Side-chain swaps in a nanobody against a GIY-YIG domain-containing protein

The starting design was a 126-residue nanobody that sat against a GIY-YIG domain-containing protein from Flavobacteriales, mainly through its CDR2 and CDR3 loops. All structures and binding outcomes here were computed, and none was measured experimentally.

Target sequence: MSYYVYILYSKTLDRYYIGQTQNLEERIKRHNSKHKGFTGKTNDWIILYREVFANRREAIKREKEIKNKKSRKYIEYLLSEK

Starting design: QVQLQESGGGLVMTGGSLRLSCAVSGRTSNIIGAAWFRQAPGKEREFVSGMYYHNGKTYSADSVKDRFTISRDKTKNTVYLQMNSLKPEDTAVYYCAALGQGAEGRGSRIESYEYWGQGTQVTVSS

This is the structural model for those sequences.
């Protein structure tokens, strides 16, 4: 099945969020609902970017790689480069 | 659902300038960025310049980055390409493209763009 690594943005918070899921549409609805997690602080999350993987291990590896950069500049590089 | 209409193409002499416009209409709330691509006769369509709306960051192909500038007028839902110092090798059909939410891959890749205009011809003569 397909696994997704995705990047969200909130204009209200001016923040990016990186996640991994098998069902991107359901996950976005959850992010935009009121809940206790980081993304539940607002309801204006948009999906800027996704990558598709055939297996969960590769998706988790990629998610961790992006998160471990801890860099807004790196995220913006991913959106626009080659 | 989303319509893109290019205008502003035409014939221009080497060294001249043109400004292309792309009117974006329809369900624009899902659009997160825009780009220009071009296709010369016998060649594949190639990336020219693009931007993301959320941060206003622009990015351009190396061949045009000092001469072409993408911009947007939010109030008119219009994207522009300012083309300066035009060369004969810039002769092509120029296409406007829009990036929808959840696009796969980077904004410089043709495969990331869901919505396309019909193109406008730019011809640069010697």
């Amino acid at each position: 099945m397909s696994y997704y690594v995705y990047i969200l943005y909130s204009k209200t918070l001016d923040r990016y969020y990186i996640g991994q899921t098998q069902n991107l549409e359901e996950r976005i609805k959850r992010h935009n609902s009121k809940h206790k997690g980081f993304t539940g602080k607002t309801n204006d999350w948009i999906i800027l970017y996704r990558e598709v993987f055939a297996n969960r291990r590769e998706a988790i590896k990629r998610e961790k790689e992006i998160k471990n950069k801890k860099s807004r500049k790196y995220i913006e590089y991913l959106l626009s480069e080659k | 659902q989303v319509q893109l209409q290019e205008s502003g193409g035409g014939l221009v002499m080497t060294g001249g300038s043109l400004r292309l416009s792309c009117a974006v209409s329809g369900r624009t709330s899902n659009i997160i960025g825009a780009a220009w691509f071009r296709q010369a006769p016998g060649k594949e369509r190639e990336f020219v310049s693009g931007m993301y709306y959320h941060n206003g960051k622009t990015y351009s192909a190396d061949s045009v980055k000092d001469r072409f500038t993408i911009s947007r007028d939010k109030t008119k839902n219009t994207v522009y390409l300012q083309m300066n110092s035009l060369k004969p090798e810039d002769t092509a059909v120029y296409y406007c493209a829009a990036l929808g939410q959840g696009a796969e891959g980077r904004g410089s890749r043709i495969e990331s763009y869901e919505y396309w205009g019909q193109g406008t011809q730019v011809t640069v003569s010697s």

Numbering is sequential along each chain, not by an antibody scheme. The binder's CDR3 ran along the target strand from Ile46 to Arg50 and reached the target's tail, Leu79 to Lys82, largely through backbone hydrogen bonds. CDR2 met target Tyr9, Tyr16, Leu48, Glu76, Leu79 and Ser80, while CDR1 touched Leu48. Each variant introduced swaps into the running best, initially this design.

The variant with isoleucine 32 to phenylalanine and histidine 54 to methionine was predicted to lose much strength against the running best. It could not be placed reliably. Ile32 had rested on target Leu48, and His54 had nestled against target Tyr9, Tyr16 and Leu48, hydrogen bonding to Tyr16. Methionine is poorly suited to that bond, and phenylalanine may have been too bulky.

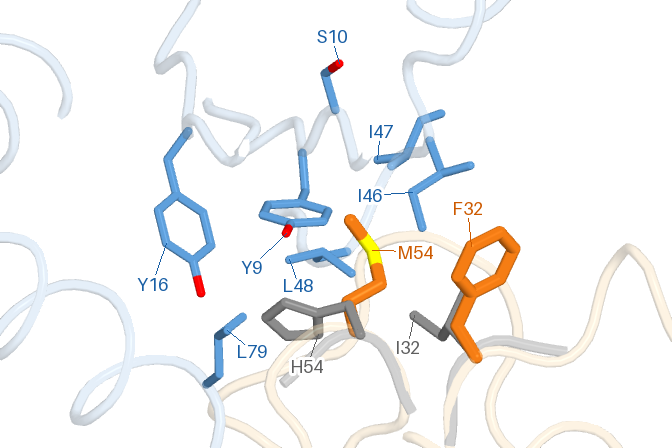
Met54 and Phe32 are laid onto the earlier pose near target Tyr9, Tyr16 and Leu48, with old side chains gray, new ones orange and target residues blue. Throughout, dashed lines are the polar contacts of just the one model drawn; a bond that most other predictions lack is treated as absent in the text.

With histidine 54 to tyrosine, arginine 106 to leucine and glycine 107 to aspartate, the complex was expected to bind far less tightly. No dependable pose emerged. Besides replacing His54, the swaps removed the arginine that met target Glu81 and Lys82 and added a side chain where Gly107 bonded to the target's Leu79 backbone.

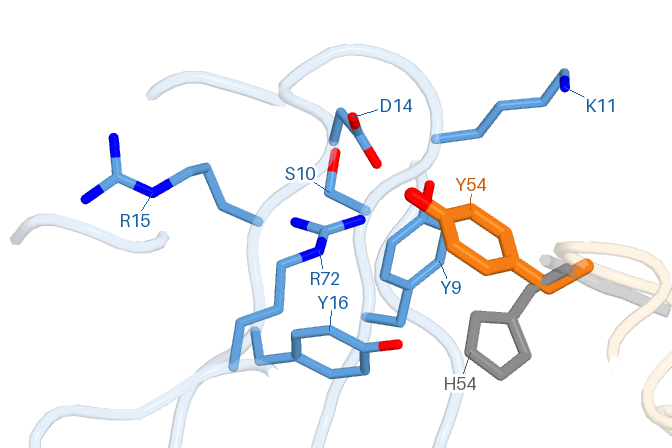
Histidine 54 to tyrosine is laid onto the earlier pose near target Tyr9 and Tyr16.

Lysine 57 to glutamate with glycine 105 to isoleucine severely compromised predicted affinity. The placement was uncertain. Lys57 had grazed target Glu76, which could repel a glutamate, and a branched side chain may have crowded the backbone bond from Gly105 to target Arg50.

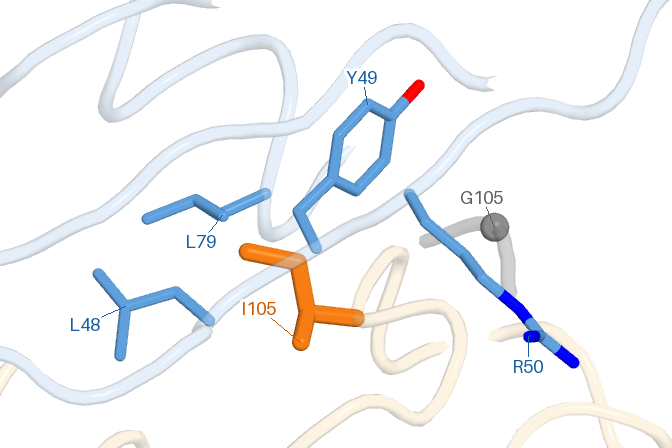
Glycine 105 to isoleucine is laid onto the earlier pose near target Tyr49 and Arg50.

The modelled interaction lost much strength with asparagine 55 to serine and glycine 107 to leucine. The binder found no convincing position. Serine may be too short to reproduce the hydrogen bond from Asn55 to target Glu76, and the close backbone approach at 107 may leave no room for leucine.

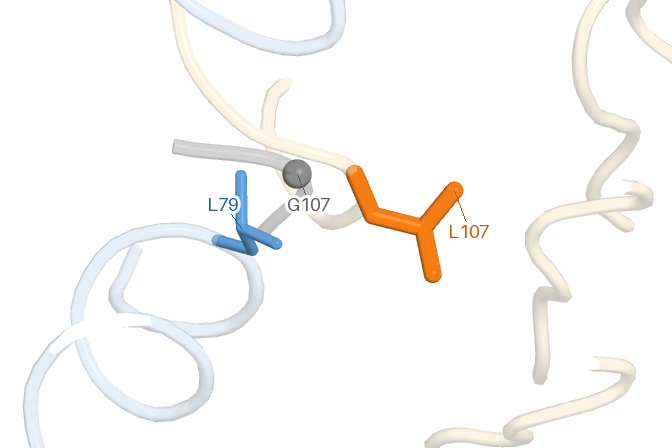
Glycine 107 to leucine is shown beside target Leu79.

The variant combining tyrosine 52 to arginine, alanine 103 to proline and glutamate 104 to tyrosine was predicted to bind about as tightly as the running best. Arg52 kept the tyrosine's contacts with target Leu79 and added a hydrogen bond to the target's Leu48 backbone. Pro103 gained contact with target Leu48, and Tyr104 with target Tyr4. These extra contacts brought no clear benefit, and the swaps were not retained.

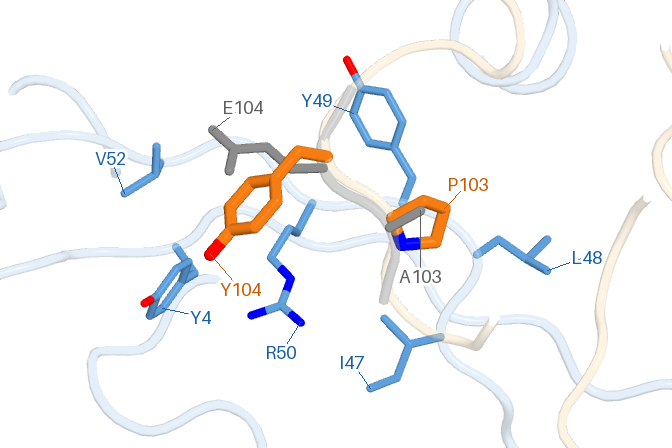
Glutamate 104 to tyrosine and alanine 103 to proline are shown near target Tyr4, Leu48, Arg50 and Val52.

Tyrosine 52 to glutamine with tyrosine 59 to arginine compromised computed affinity. Gln52 still touched target Leu79 but lost the hydrogen bond to its backbone, a plausible cost. Arg59 traded the tyrosine's contact with target Ser80 for packing and a backbone bond at target Glu81.

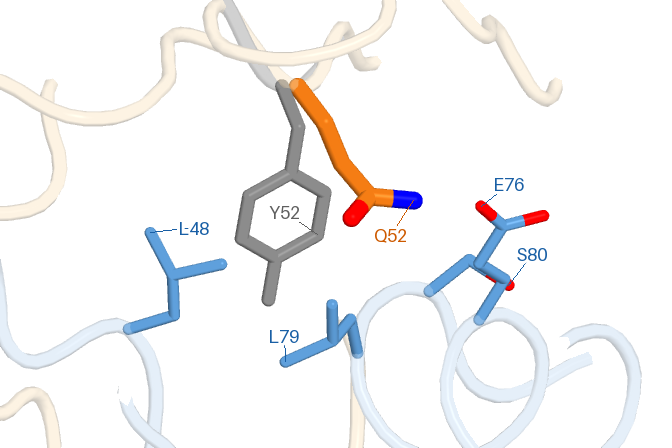
Tyrosine 52 to glutamine is shown near target Leu48 and Leu79.

With tyrosine 52 to arginine and serine 108 to glutamine, the predicted interaction gained strength. Arg52 again bridged the backbones of target Leu48 and Leu79. Where serine had only skimmed the target's tail, the longer Gln108 lay against Glu81 and Lys82 and bonded to the backbones of Ser80 and Glu81. CDR3 also rearranged its bonds along the target strand. Firmer anchoring of the tail probably helped, and this variant became the running best.

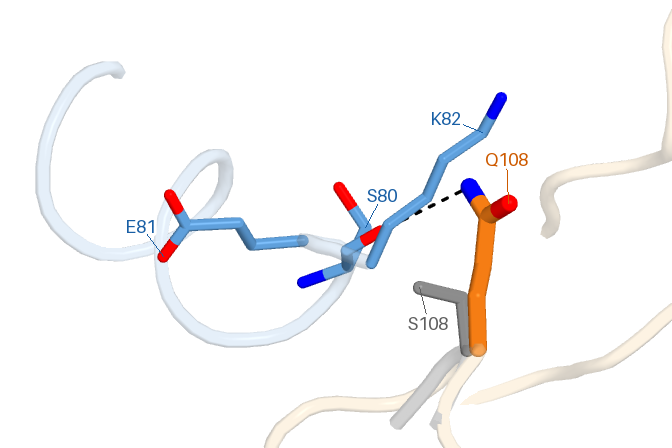
Serine 108 to glutamine is shown beside target Ser80, Glu81 and Lys82.

The complex carrying glutamine 101 to leucine and glutamate 104 to arginine was expected to bind far less tightly. Its arrangement was unresolved. Gln101 had covered target Ile46 and Ile47 and hydrogen bonded to the Ile47 backbone, which a leucine side chain cannot do. Arg104 may also have been repelled by target Arg50.

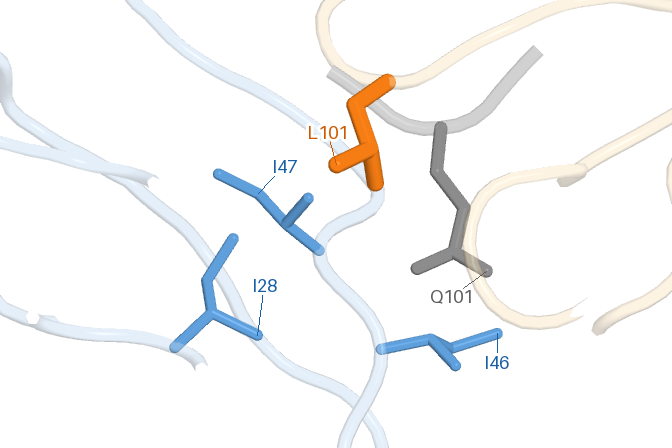
Glutamine 101 to leucine is shown near target Ile28, Ile46 and Ile47.

Arginine 52 to tyrosine with tyrosine 59 to phenylalanine lowered predicted affinity. The binder shifted, and both rings met target Glu81 instead of their predecessors' partners. The bridge between target Leu48 and Leu79 disappeared, and binder His54 left target Tyr16, losses that new CDR3 backbone bonds apparently did not offset.

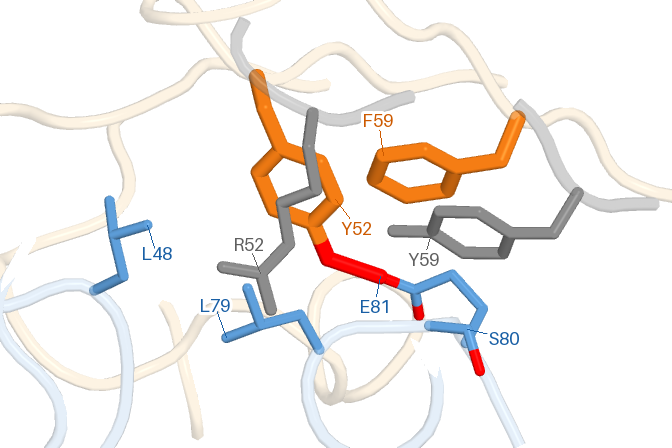
Arginine 52 to tyrosine and tyrosine 59 to phenylalanine are shown near target Leu48, Leu79, Ser80 and Glu81.

The variant with alanine 103 to serine and glutamine 108 to serine lost strength in the model. Ser103 gained a backbone bond to target Arg50, but Ser108 held only target Glu81, giving up Ser80 and Lys82. This supported a role for glutamine's reach without isolating it.

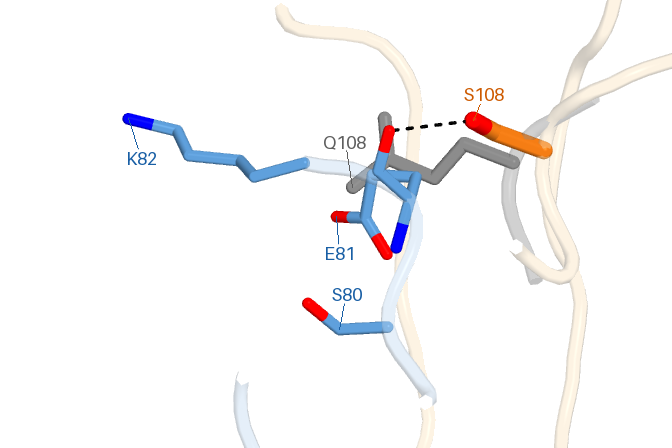
Glutamine 108 to serine is shown beside target Ser80, Glu81 and Lys82.

With arginine 106 to tyrosine and arginine 109 to glutamate, the complex was predicted to bind far less tightly. The pose moved. Tyr106 kept the contact with target Tyr49 and added Lys82, but Glu109 lost the arginine's hold on Lys82, and binder Glu104 lost its backbone bond to target Arg50. Removing positive charge near the target's Glu81 may have contributed.

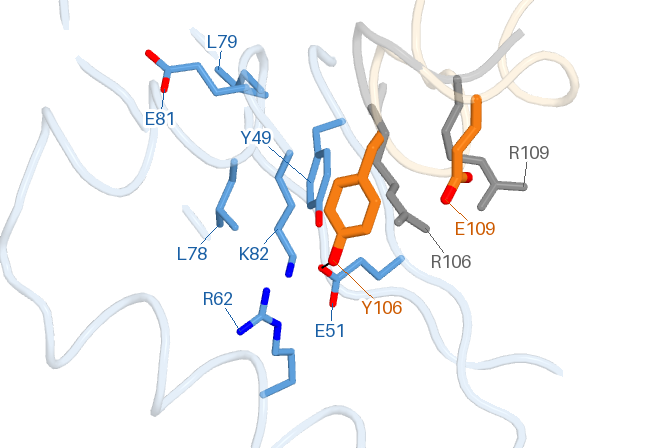
Arginine 106 to tyrosine and arginine 109 to glutamate are shown near target Tyr49, Glu81 and Lys82.

Lysine 57 to alanine, glutamate 104 to tryptophan and arginine 106 to asparagine together sharply reduced computed affinity. Ala57 no longer reached target Glu76, Trp104 leaned on target Arg50 without the backbone bond, and Asn106 left target Tyr49 for the tail. Binder Gly107 and Gln108 lost their backbone bonds to target Glu81, suggesting that the loop had loosened.

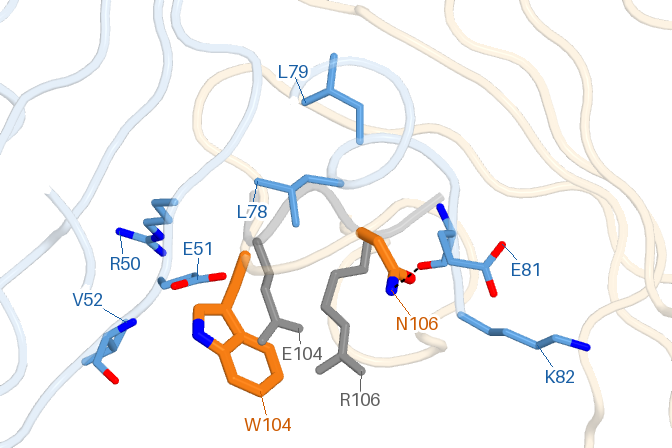
Arginine 106 to asparagine and glutamate 104 to tryptophan are shown near target Arg50, Val52, Glu81 and Lys82.

The modelled interaction gained strength with glutamate 104 to alanine and glutamate 114 to alanine. Ala104 preserved the backbone bond to target Arg50, and position 114 made no lasting contact before or after. Binder Arg106 gained contact with target Glu81 but neared the like-charged target Arg62, while binder Lys74 drew away from target Lys11. The contacts did not clearly explain the gain. Both swaps were carried forward.

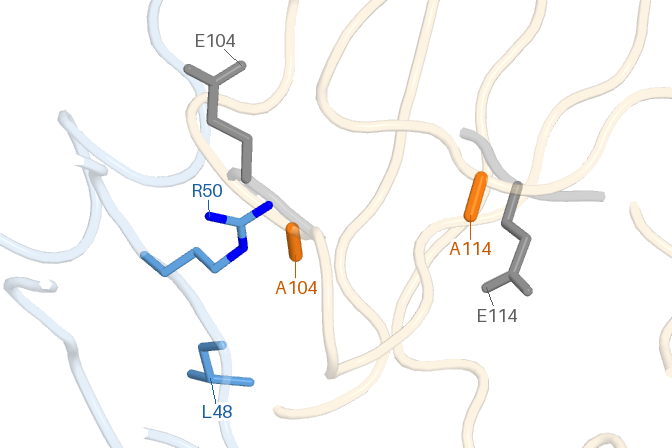
The glutamate-to-alanine swaps at 104 and 114 are shown with target Leu48 and Arg50.

The variant with arginine 52 to serine, asparagine 55 to serine and arginine 106 to tryptophan was expected to bind far less tightly. No trustworthy complex was obtained. Asn55 had been only marginally engaged, but serine at 52 was probably too short to bridge target Leu48 and Leu79, and tryptophan may have fitted poorly among target Tyr49, Glu81 and Lys82.

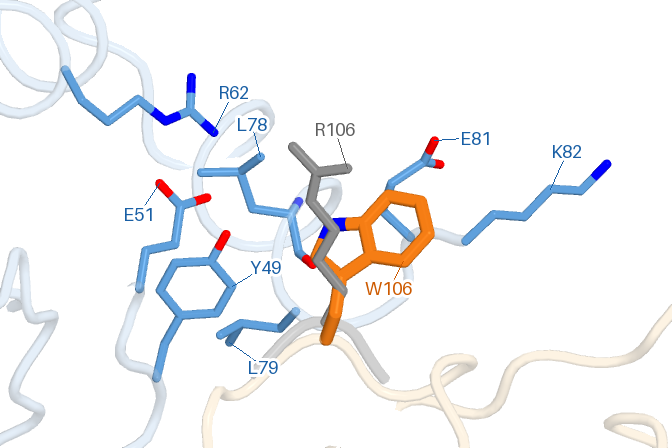
Arginine 106 to tryptophan is laid onto the earlier pose near target Tyr49, Arg62, Glu81 and Lys82.

Isoleucine 32 to alanine with glycine 102 to alanine compromised predicted affinity. Ala102 kept its backbone's bond to target Arg50, whereas Ala32 only brushed target Leu48, making lost hydrophobic contact the likelier cause.

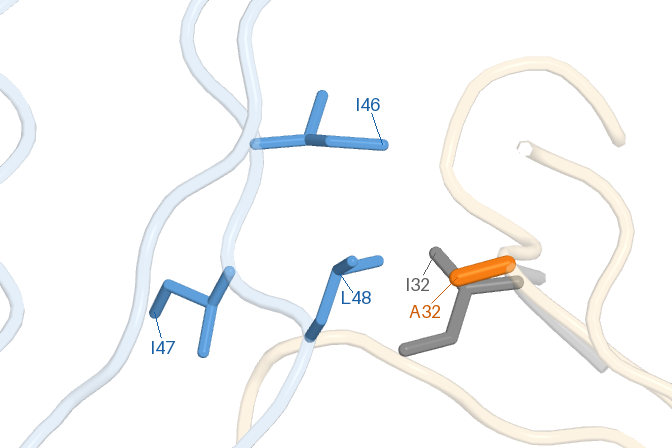
Isoleucine 32 to alanine is shown near target Ile47 and Leu48.

With isoleucine 32 to valine and arginine 109 to valine, the computed interaction roughly kept its strength. Val32 still rested on target Leu48, so a smaller branched side chain seemed sufficient. Val109 largely withdrew from target Lys82 at little apparent cost. Neither swap was kept.

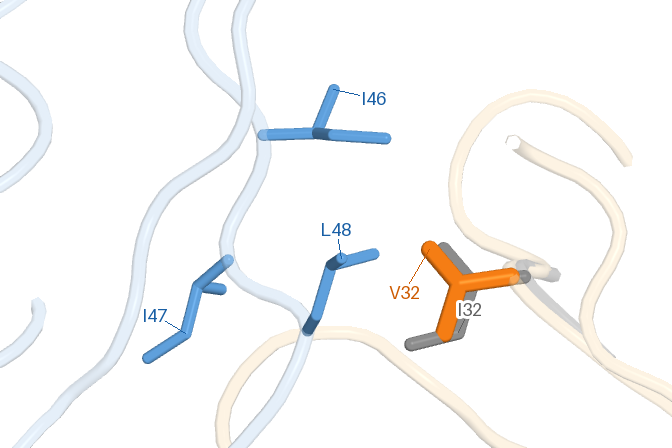
Isoleucine 32 to valine is shown near target Ile47 and Leu48.

The complex with glycine 100 to alanine, glycine 102 to tyrosine and arginine 109 to glutamine was predicted to bind more tightly. Tyr102 kept the bond to target Arg50 and laid its ring against target Leu24, Glu25, Ile28 and Ile47, a largely hydrophobic patch that glycine could not reach. Ala100 stayed clear of the target, Gln109 only skimmed the tail, and binder Lys57 formed a salt bridge with target Glu76. The ring was the likeliest contributor, though it was not tested alone, and all these swaps were retained.

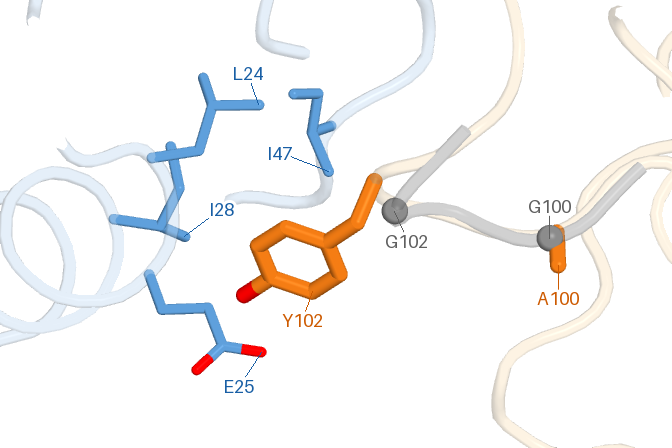
Glycine 102 to tyrosine and glycine 100 to alanine are shown with target Leu24, Glu25, Ile28 and Ile47.

This variant was the best overall, with a confidently modelled interface and far stronger predicted binding than the start. It carried Arg52, Ala100, Tyr102, Ala104, Gln108, Gln109 and Ala114.

Final design: QVQLQESGGGLVMTGGSLRLSCAVSGRTSNIIGAAWFRQAPGKEREFVSGMRYHNGKTYSADSVKDRFTISRDKTKNTVYLQMNSLKPEDTAVYYCAALAQYAAGRGQQIESYAYWGQGTQVTVSS

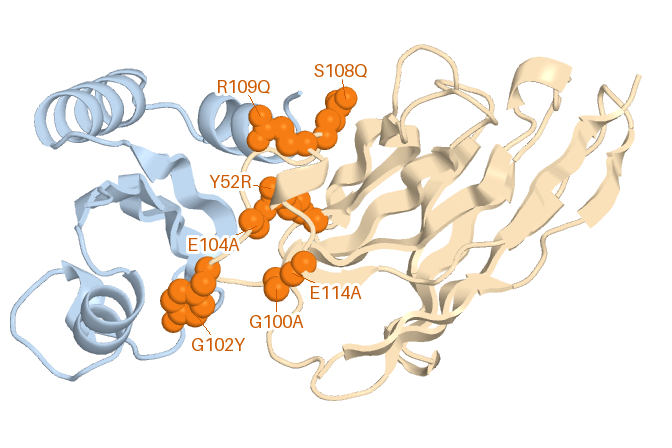
The final complex is shown with the target pale blue, the binder pale orange and side chains that differ from the start as orange spheres.

The predictions favor a binder that hydrogen bonds to the backbone of both the target's Ile47–Arg50 strand and its Leu79–Lys82 tail. Long polar side chains suited this task: Arg52, Gln101, Arg106 and Gln108. They also favor isoleucine or valine at 32 against target Leu48, His54 against target Tyr9 and Tyr16, Tyr59 at target Ser80, Lys57 opposite target Glu76, and an aromatic ring at 102 against target Leu24, Ile28 and Ile47. Alanine sufficed at 104, where the backbone made the bond. They disfavor replacing Gly105, Gly107, His54 or Arg106, shrinking 32 to alanine, and placing acidic residues near the target's Glu76 or tail, although every such warning rests on swaps made in combination.